Biochemist: The target is a DUF7480 domain-containing protein from Pantoea: MISTLLLSGCPGTRDRIPSTEKADVILQKNEVCVRVQPHDDEKLEAISIYPLSQSEGRTTRFFSPMVSVNATTCLPNNGFDYEDNIAYHYSVKLTSAKKQSAQQWPFSREFEVEFRVKKSDGKMQIETLVPQR

The starting nanobody, numbered sequentially along its chain, is: EVQLLESGGGEVQPGGSLRLSCAASGFTFSSYYMHWYRQAPGKQREWVSTIDDGGRTYYAESVKGRFTISRDNAKNTLYLQMSSLRAEDTAVYYCARSLSMLSDAEVWGQGTLVTVKP

Predicted complex (target, then binder):
Amino acid sequence: MISTLLLSGCPGTRDRIPSTEKADVILQKNEVCVRVQPHDDEKLEAISIYPLSQSEGRTTRFFSPMVSVNATTCLPNNGFDYEDNIAYHYSVKLTSAKKQSAQQWPFSREFEVEFRVKKSDGKMQIETLVPQR
Amino acid sequence: EVQLLESGGGEVQPGGSLRLSCAASGFTFSSYYMHWYRQAPGKQREWVSTIDDGGRTYYAESVKGRFTISRDNAKNTLYLQMSSLRAEDTAVYYCARSLSMLSDAEVWGQGTLVTVKP
């Protein structure tokens, strides 16, 4: 019998192609608050932020040990200093230690959100950017 | 065939130093993010350090100031210089590569054992 119906049967690196989901961004207590929903045993391994206007300028923080997170609390503050009227790309990596140790790919998920920060009279505002087609 | 092969592990006394190497083959080494992970007995694998394709380095808080990651793109080799070693650094150390800053490490070495005698 032909098993061609199992087109996902090609072994190798296909299961390592990252998928990207949208992170939630809100303003909380005059600060940027990013939130993501973990699955199973996923924990926060890394956060990366860069301004959209620069090809390099990335700030990345890794967490070891990884940090427990949930969809109702802000991700840990990484100390990033947002500038007025700058648009940012914010990325989050959640990693399953069980899948990683078992070499079950993919063992992490990436979330992202783009937003612009505006500051006036000590107040911060956030404009979430809509991805272009 | 893409391969990563760690070496340089061994036994050392507390406060000692070791240099780990990871020989890479079968890919354009300079284009990849390179990582060190470790796994202590009975524990989950944990991230230790990363060096990106431009040479920028990142460290877990537990090793910052004691470990130095480096790469030699001409020799396709990743290094981890470890100093001021402690008993809690005892683990199998793994070399890994990834395509980007946050993507999964998709190729791993077999590991090299570092034992810091109590």

Structural biologist: The structures and binding effects are all predictions, not measurements, and may be mistaken.

Biochemist: What does Ser100→Arg + Met101→Leu do in the binder's CDR3?

Structural biologist: It is predicted to improve binding, and both substitutions enter the running best. Ser100 has no lasting partner, whereas the long, positive Arg100 forms a salt bridge with target Glu110. Leu101 rests against target Thr60 and Phe62, as methionine does. The bridge plausibly helps, but this design cannot separate the two changes.

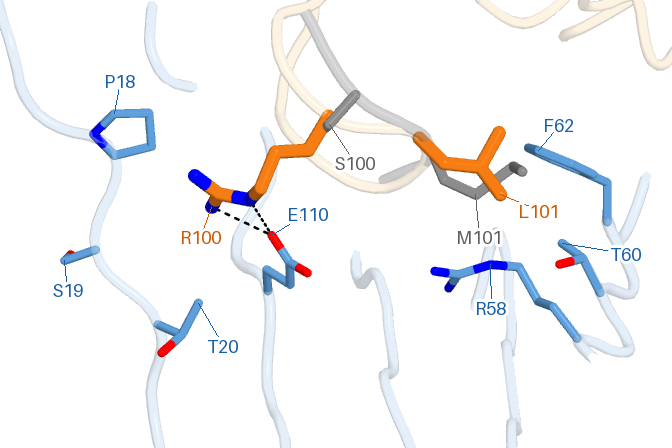
Ser100→Arg + Met101→Leu near target Thr60, Phe62 and Glu110, with old side chains gray, new ones orange and target residues blue. Dashes in these pictures mark polar contacts in a single prediction; some don't hold up in repeat predictions, and the text doesn't count them.

Biochemist: And Glu106→Tyr, further along that loop?

Structural biologist: Predicted affinity decreases sharply. Glu106 lies against target Trp105. The tyrosine design has no reliable bound arrangement, so I cannot tell whether added bulk or lost charge is responsible.

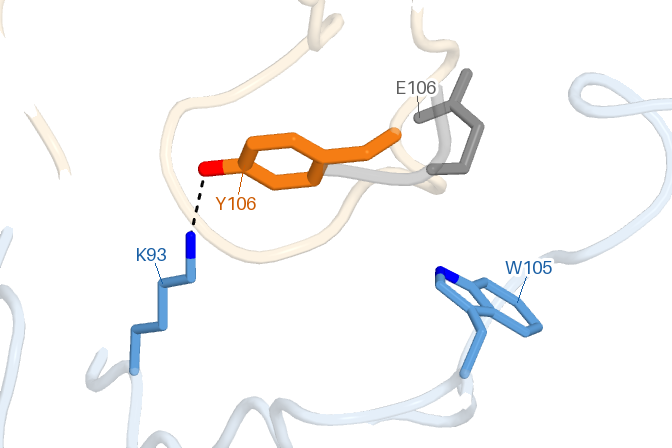
Glu106→Tyr beside target Lys93 and Trp105.

Biochemist: What about its neighbor, Ala105→Arg?

Structural biologist: That comes out far behind in the prediction. Ala105 makes a backbone hydrogen bond to target Trp105. Arginine instead brings positive charge close to target Lys93, suggesting repulsion. Binder Leu102 also loses contact with target Val92, and binder Asp104 with target Pro106.

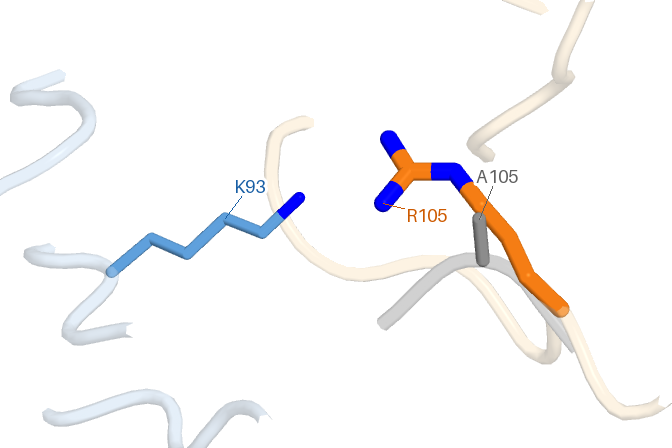
Ala105→Arg beside target Lys93.

Biochemist: How does Arg100→Gly fare?

Structural biologist: It is predicted to diminish binding. Without a side chain, glycine cannot bridge to target Glu110, and the same contacts with target Val92 and Pro106 disappear. Since binder Leu101 stays, this supports a contribution from Arg100 itself.

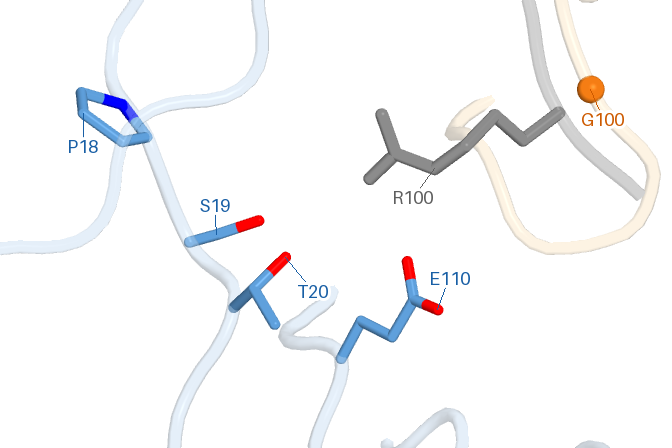
Arg100→Gly near target Pro18 and Glu110.

Biochemist: And Leu101→Tyr, next door?

Structural biologist: The predicted effect is strongly negative. Leucine fits against target Thr60 and Phe62, while the tyrosine design cannot be placed with confidence. A site that accepts methionine and leucine may lack room for a rigid ring with a polar tip.

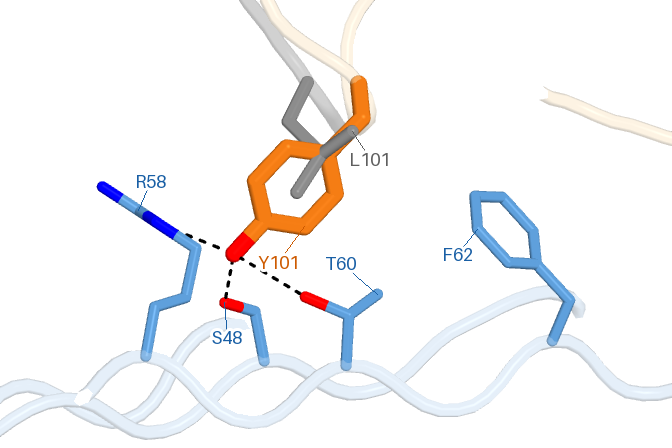
Leu101→Tyr among target Ser48, Arg58, Thr60 and Phe62.

Biochemist: In CDR2, what happens with Thr50→Arg?

Structural biologist: It is predicted to impair binding severely. Thr50 only grazes target Phe62. No dependable complex emerges with arginine, though a long, charged side chain may be hard to accommodate beside that nonpolar ring.

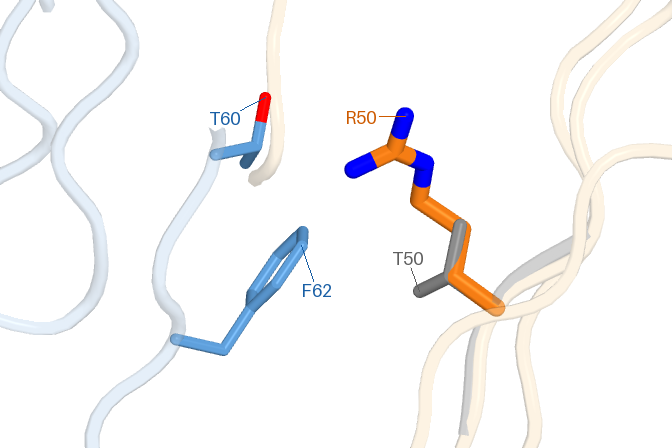
Thr50→Arg laid onto the earlier design's pose, near target Thr60 and Phe62.

Biochemist: And Thr50→Ile?

Structural biologist: It comes out behind in the prediction, so threonine stays. Isoleucine makes fuller contact with target Phe62, which binder Leu102 now touches too, but binder Arg56 loses its hydrogen bond to the backbone of target Arg58. Both replacements suggest that extra bulk here disturbs the fit.

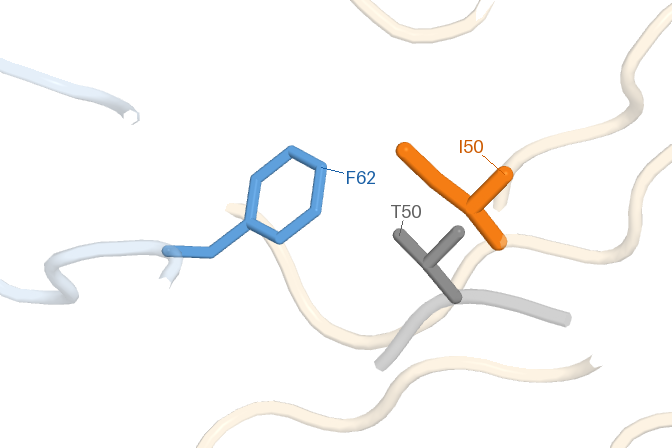
Thr50→Ile beside target Phe62.

Biochemist: Back in CDR3, what does Ser103→Trp do?

Structural biologist: Predicted affinity is about unchanged, and the running best keeps serine. The backbone hydrogen bond to target Lys93 survives, the new ring meets target Ile17 and Pro18, and binder Glu106 gains a backbone hydrogen bond to target Arg16. However, binder Arg100 loses its salt bridge, and binder Leu102 leaves target Val92 and Glu110. Gains and losses seem to cancel.

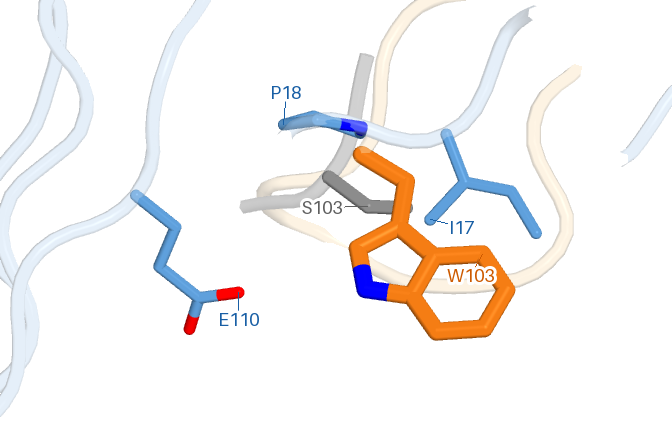
Ser103→Trp near target Ile17, Pro18 and Glu110.

Biochemist: What about Asp104→Ile?

Structural biologist: It is predicted to diminish binding greatly. This CDR3 aspartate nestles against target Pro106, Phe107 and Ser108, hydrogen bonding to the backbone of the latter two and to the serine side chain. Isoleucine's hydrocarbon side chain cannot make those bonds, a likely explanation, although its placement is uncertain.

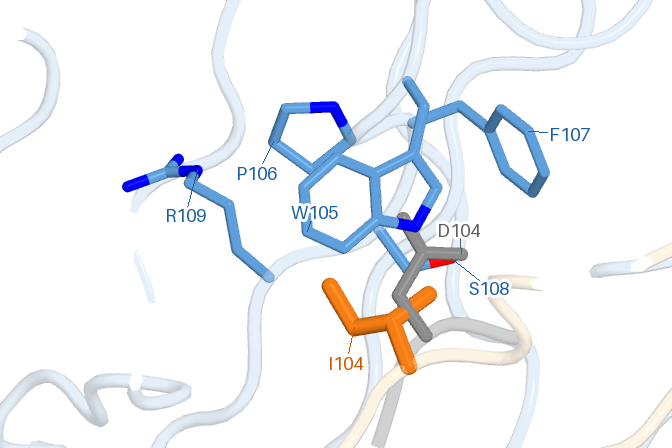
Asp104→Ile laid onto the earlier design's pose, beside target Trp105 through Arg109.

Biochemist: And Leu99→Val, earlier in the loop?

Structural biologist: Predicted affinity increases greatly, and Val99 joins the running best. Leucine just brushes target Pro18, and valine has no persistent target contact in this design, so the contacts do not explain the gain. Perhaps the shorter, branched side chain favors a useful loop shape.

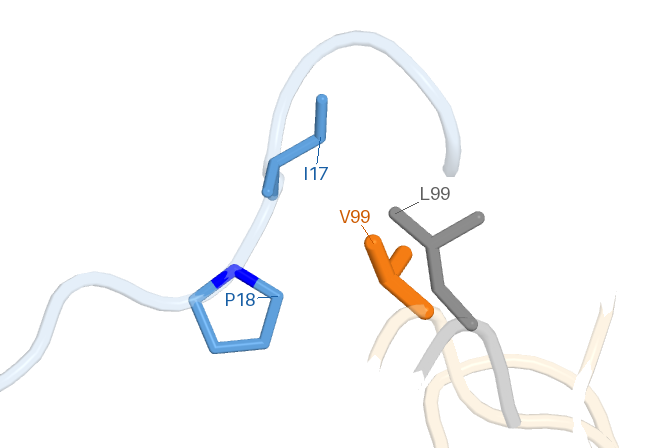
Leu99→Val near target Ile17 and Pro18.

Biochemist: From there, how does Val99→Ile + Arg100→Leu do?

Structural biologist: It comes out far behind in the prediction. Ile99, like valine, stays clear of the target. Leu100 gives up arginine's salt bridge with target Glu110 and its hydrogen bond to the backbone of target Pro18. Binder Thr50 also loses target Phe62, and binder Leu102 loses target Ala46 and Ile47. I suspect the missing arginine, but either substitution could contribute.

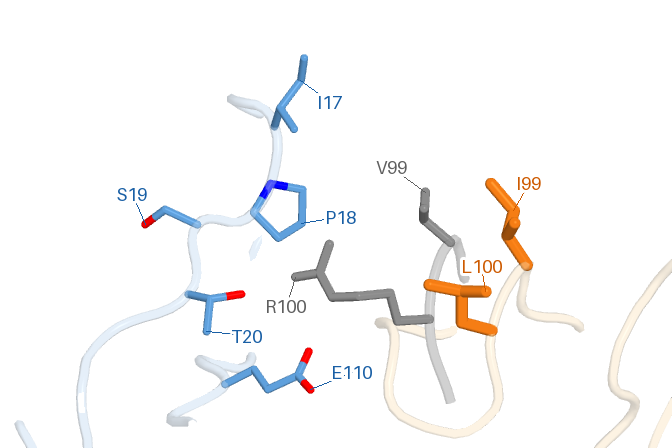
Val99→Ile + Arg100→Leu near target Ile17, Pro18 and Glu110.

Biochemist: What about Tyr58→Gln + Arg100→Tyr, spanning CDR2 and CDR3?

Structural biologist: The pair is predicted to impair binding heavily. Tyr58 covers target Thr60 and Phe62, while glutamine keeps only Thr60. Tyr100 leans on target Ile17 but makes neither of arginine's polar links, and binder Thr50 and Leu102 lose the same contacts as in the previous design. Lost aromatic packing and lost charge may both matter.

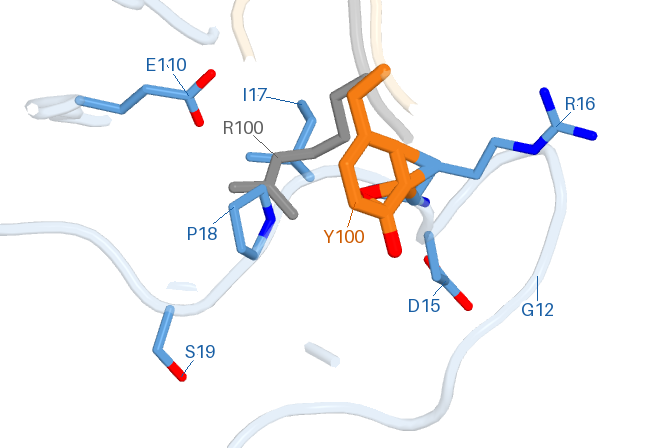
Arg100→Tyr near target Ile17, Pro18 and Glu110.

Biochemist: And Arg56→Thr in CDR2?

Structural biologist: The predicted effect is roughly neutral, and arginine stays. Threonine drops the hydrogen bond to the backbone of target Arg58 without replacing it, so that bond appears dispensable.

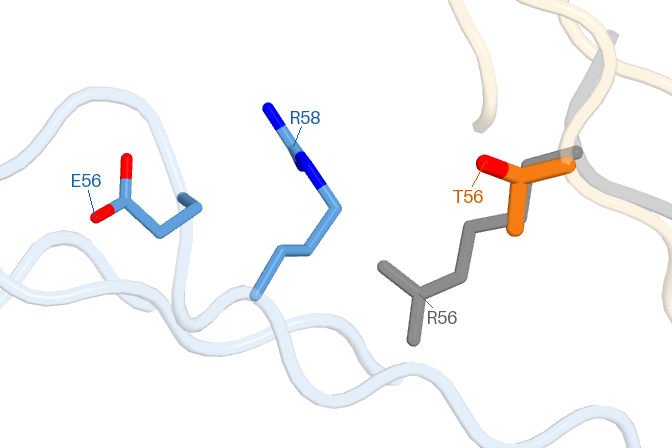
Arg56→Thr near target Glu56 and Arg58.

Biochemist: What does Arg97→Met do at the start of CDR3?

Structural biologist: Predicted affinity decreases. Neither residue touches the target consistently in this comparison. Binder Arg100 gains packing against target Pro18, while binder Asp104 loses it against target Trp105, so the effect may be indirect, through the loop's positioning.

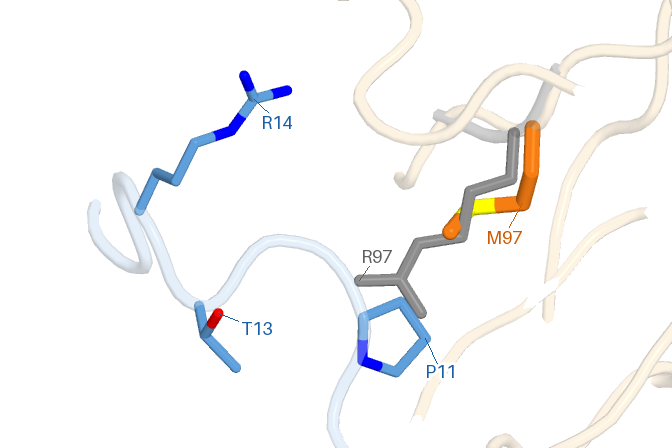
Arg97→Met near target Pro11, Thr13 and Arg14.

Biochemist: Returning to CDR2, how about Arg56→Trp?

Structural biologist: The predicted effect is negative. Tryptophan loses the bond to target Arg58 and finds no stable partner. Threonine loses that bond without penalty, so the cost may lie in the bulky ring, though no contact shows why.

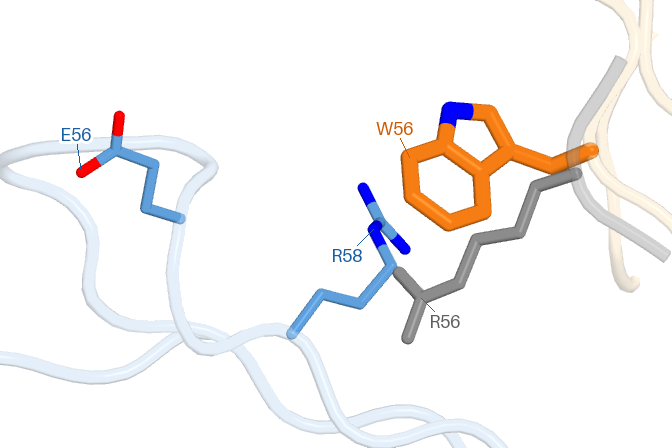
Arg56→Trp near target Glu56 and Arg58.

Biochemist: And Asp104→Trp in CDR3?

Structural biologist: Predicted affinity decreases steeply. In the running best, aspartate hydrogen bonds to target Trp105, Phe107 and Ser108. Tryptophan touches target Pro18, Trp105, Pro106 and Ser108 but forms none of those bonds, and binder Glu106 parts from target Trp105. Packing apparently cannot replace the polar anchoring.

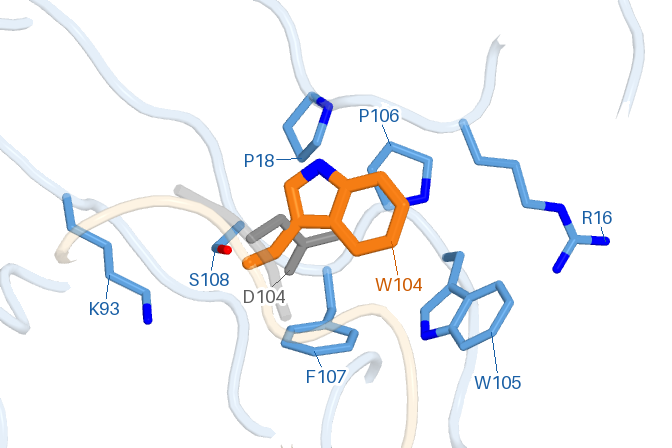
Asp104→Trp near target Pro18 and Trp105 through Ser108.

Biochemist: What about Asp104→Glu?

Structural biologist: It is predicted to boost binding and enters the running best. Glutamate keeps the packing along target Trp105 through Ser108 and the hydrogen bonds to the backbone of Phe107 and Ser108, while those to the Trp105 and Ser108 side chains go. Binder framework Arg45 gains contact with target Ser101. The longer side chain may let the carboxylate hold the backbone while the framework settles closer.

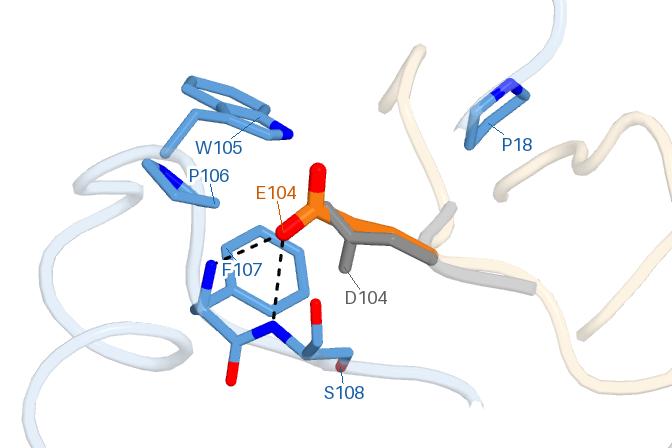
Asp104→Glu near target Pro18 and Trp105 through Ser108.

Biochemist: Which design leads overall?

Structural biologist: The one carrying Leu99→Val + Ser100→Arg + Met101→Leu + Asp104→Glu, which comes out far ahead of the start in the prediction: EVQLLESGGGEVQPGGSLRLSCAASGFTFSSYYMHWYRQAPGKQREWVSTIDDGGRTYYAESVKGRFTISRDNAKNTLYLQMSSLRAEDTAVYYCARSVRLLSEAEVWGQGTLVTVKP

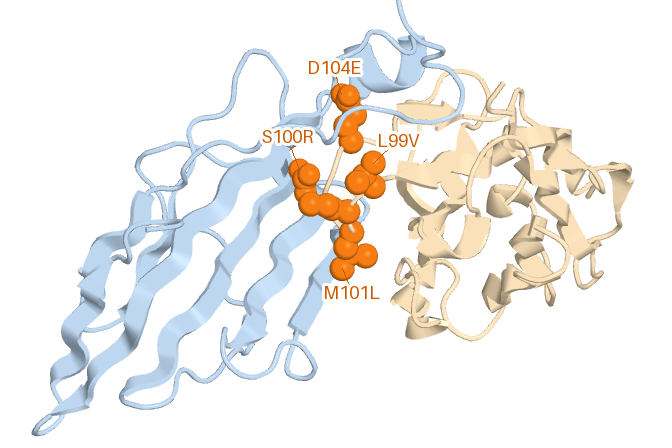
The whole final complex, with the target pale blue, the binder pale orange and side chains that differ from the start as orange spheres.

Biochemist: So what does this target want from a binder?

Structural biologist: The predictions favor a CDR3 with two polar anchors. One is a carboxylate at 104, preferably glutamate, facing the backbone of target Phe107 and Ser108. The other is arginine at 100, reaching target Glu110 and the Pro18 backbone. Between them, binder Leu101 and Leu102 lie across the target's strands, while binder Trp47, Thr50 and Tyr58 join Leu101 around target Phe62.

They also favor compact binder residues in Val99, Thr50 and Ala105, and keeping Glu106 and Arg97, the latter bridging to target Asp15 in the final complex. They disfavor hydrophobic replacements for either anchor, tyrosine at 101 or 106, tryptophan at 56, extra bulk at 50, and positive charge beside target Lys93.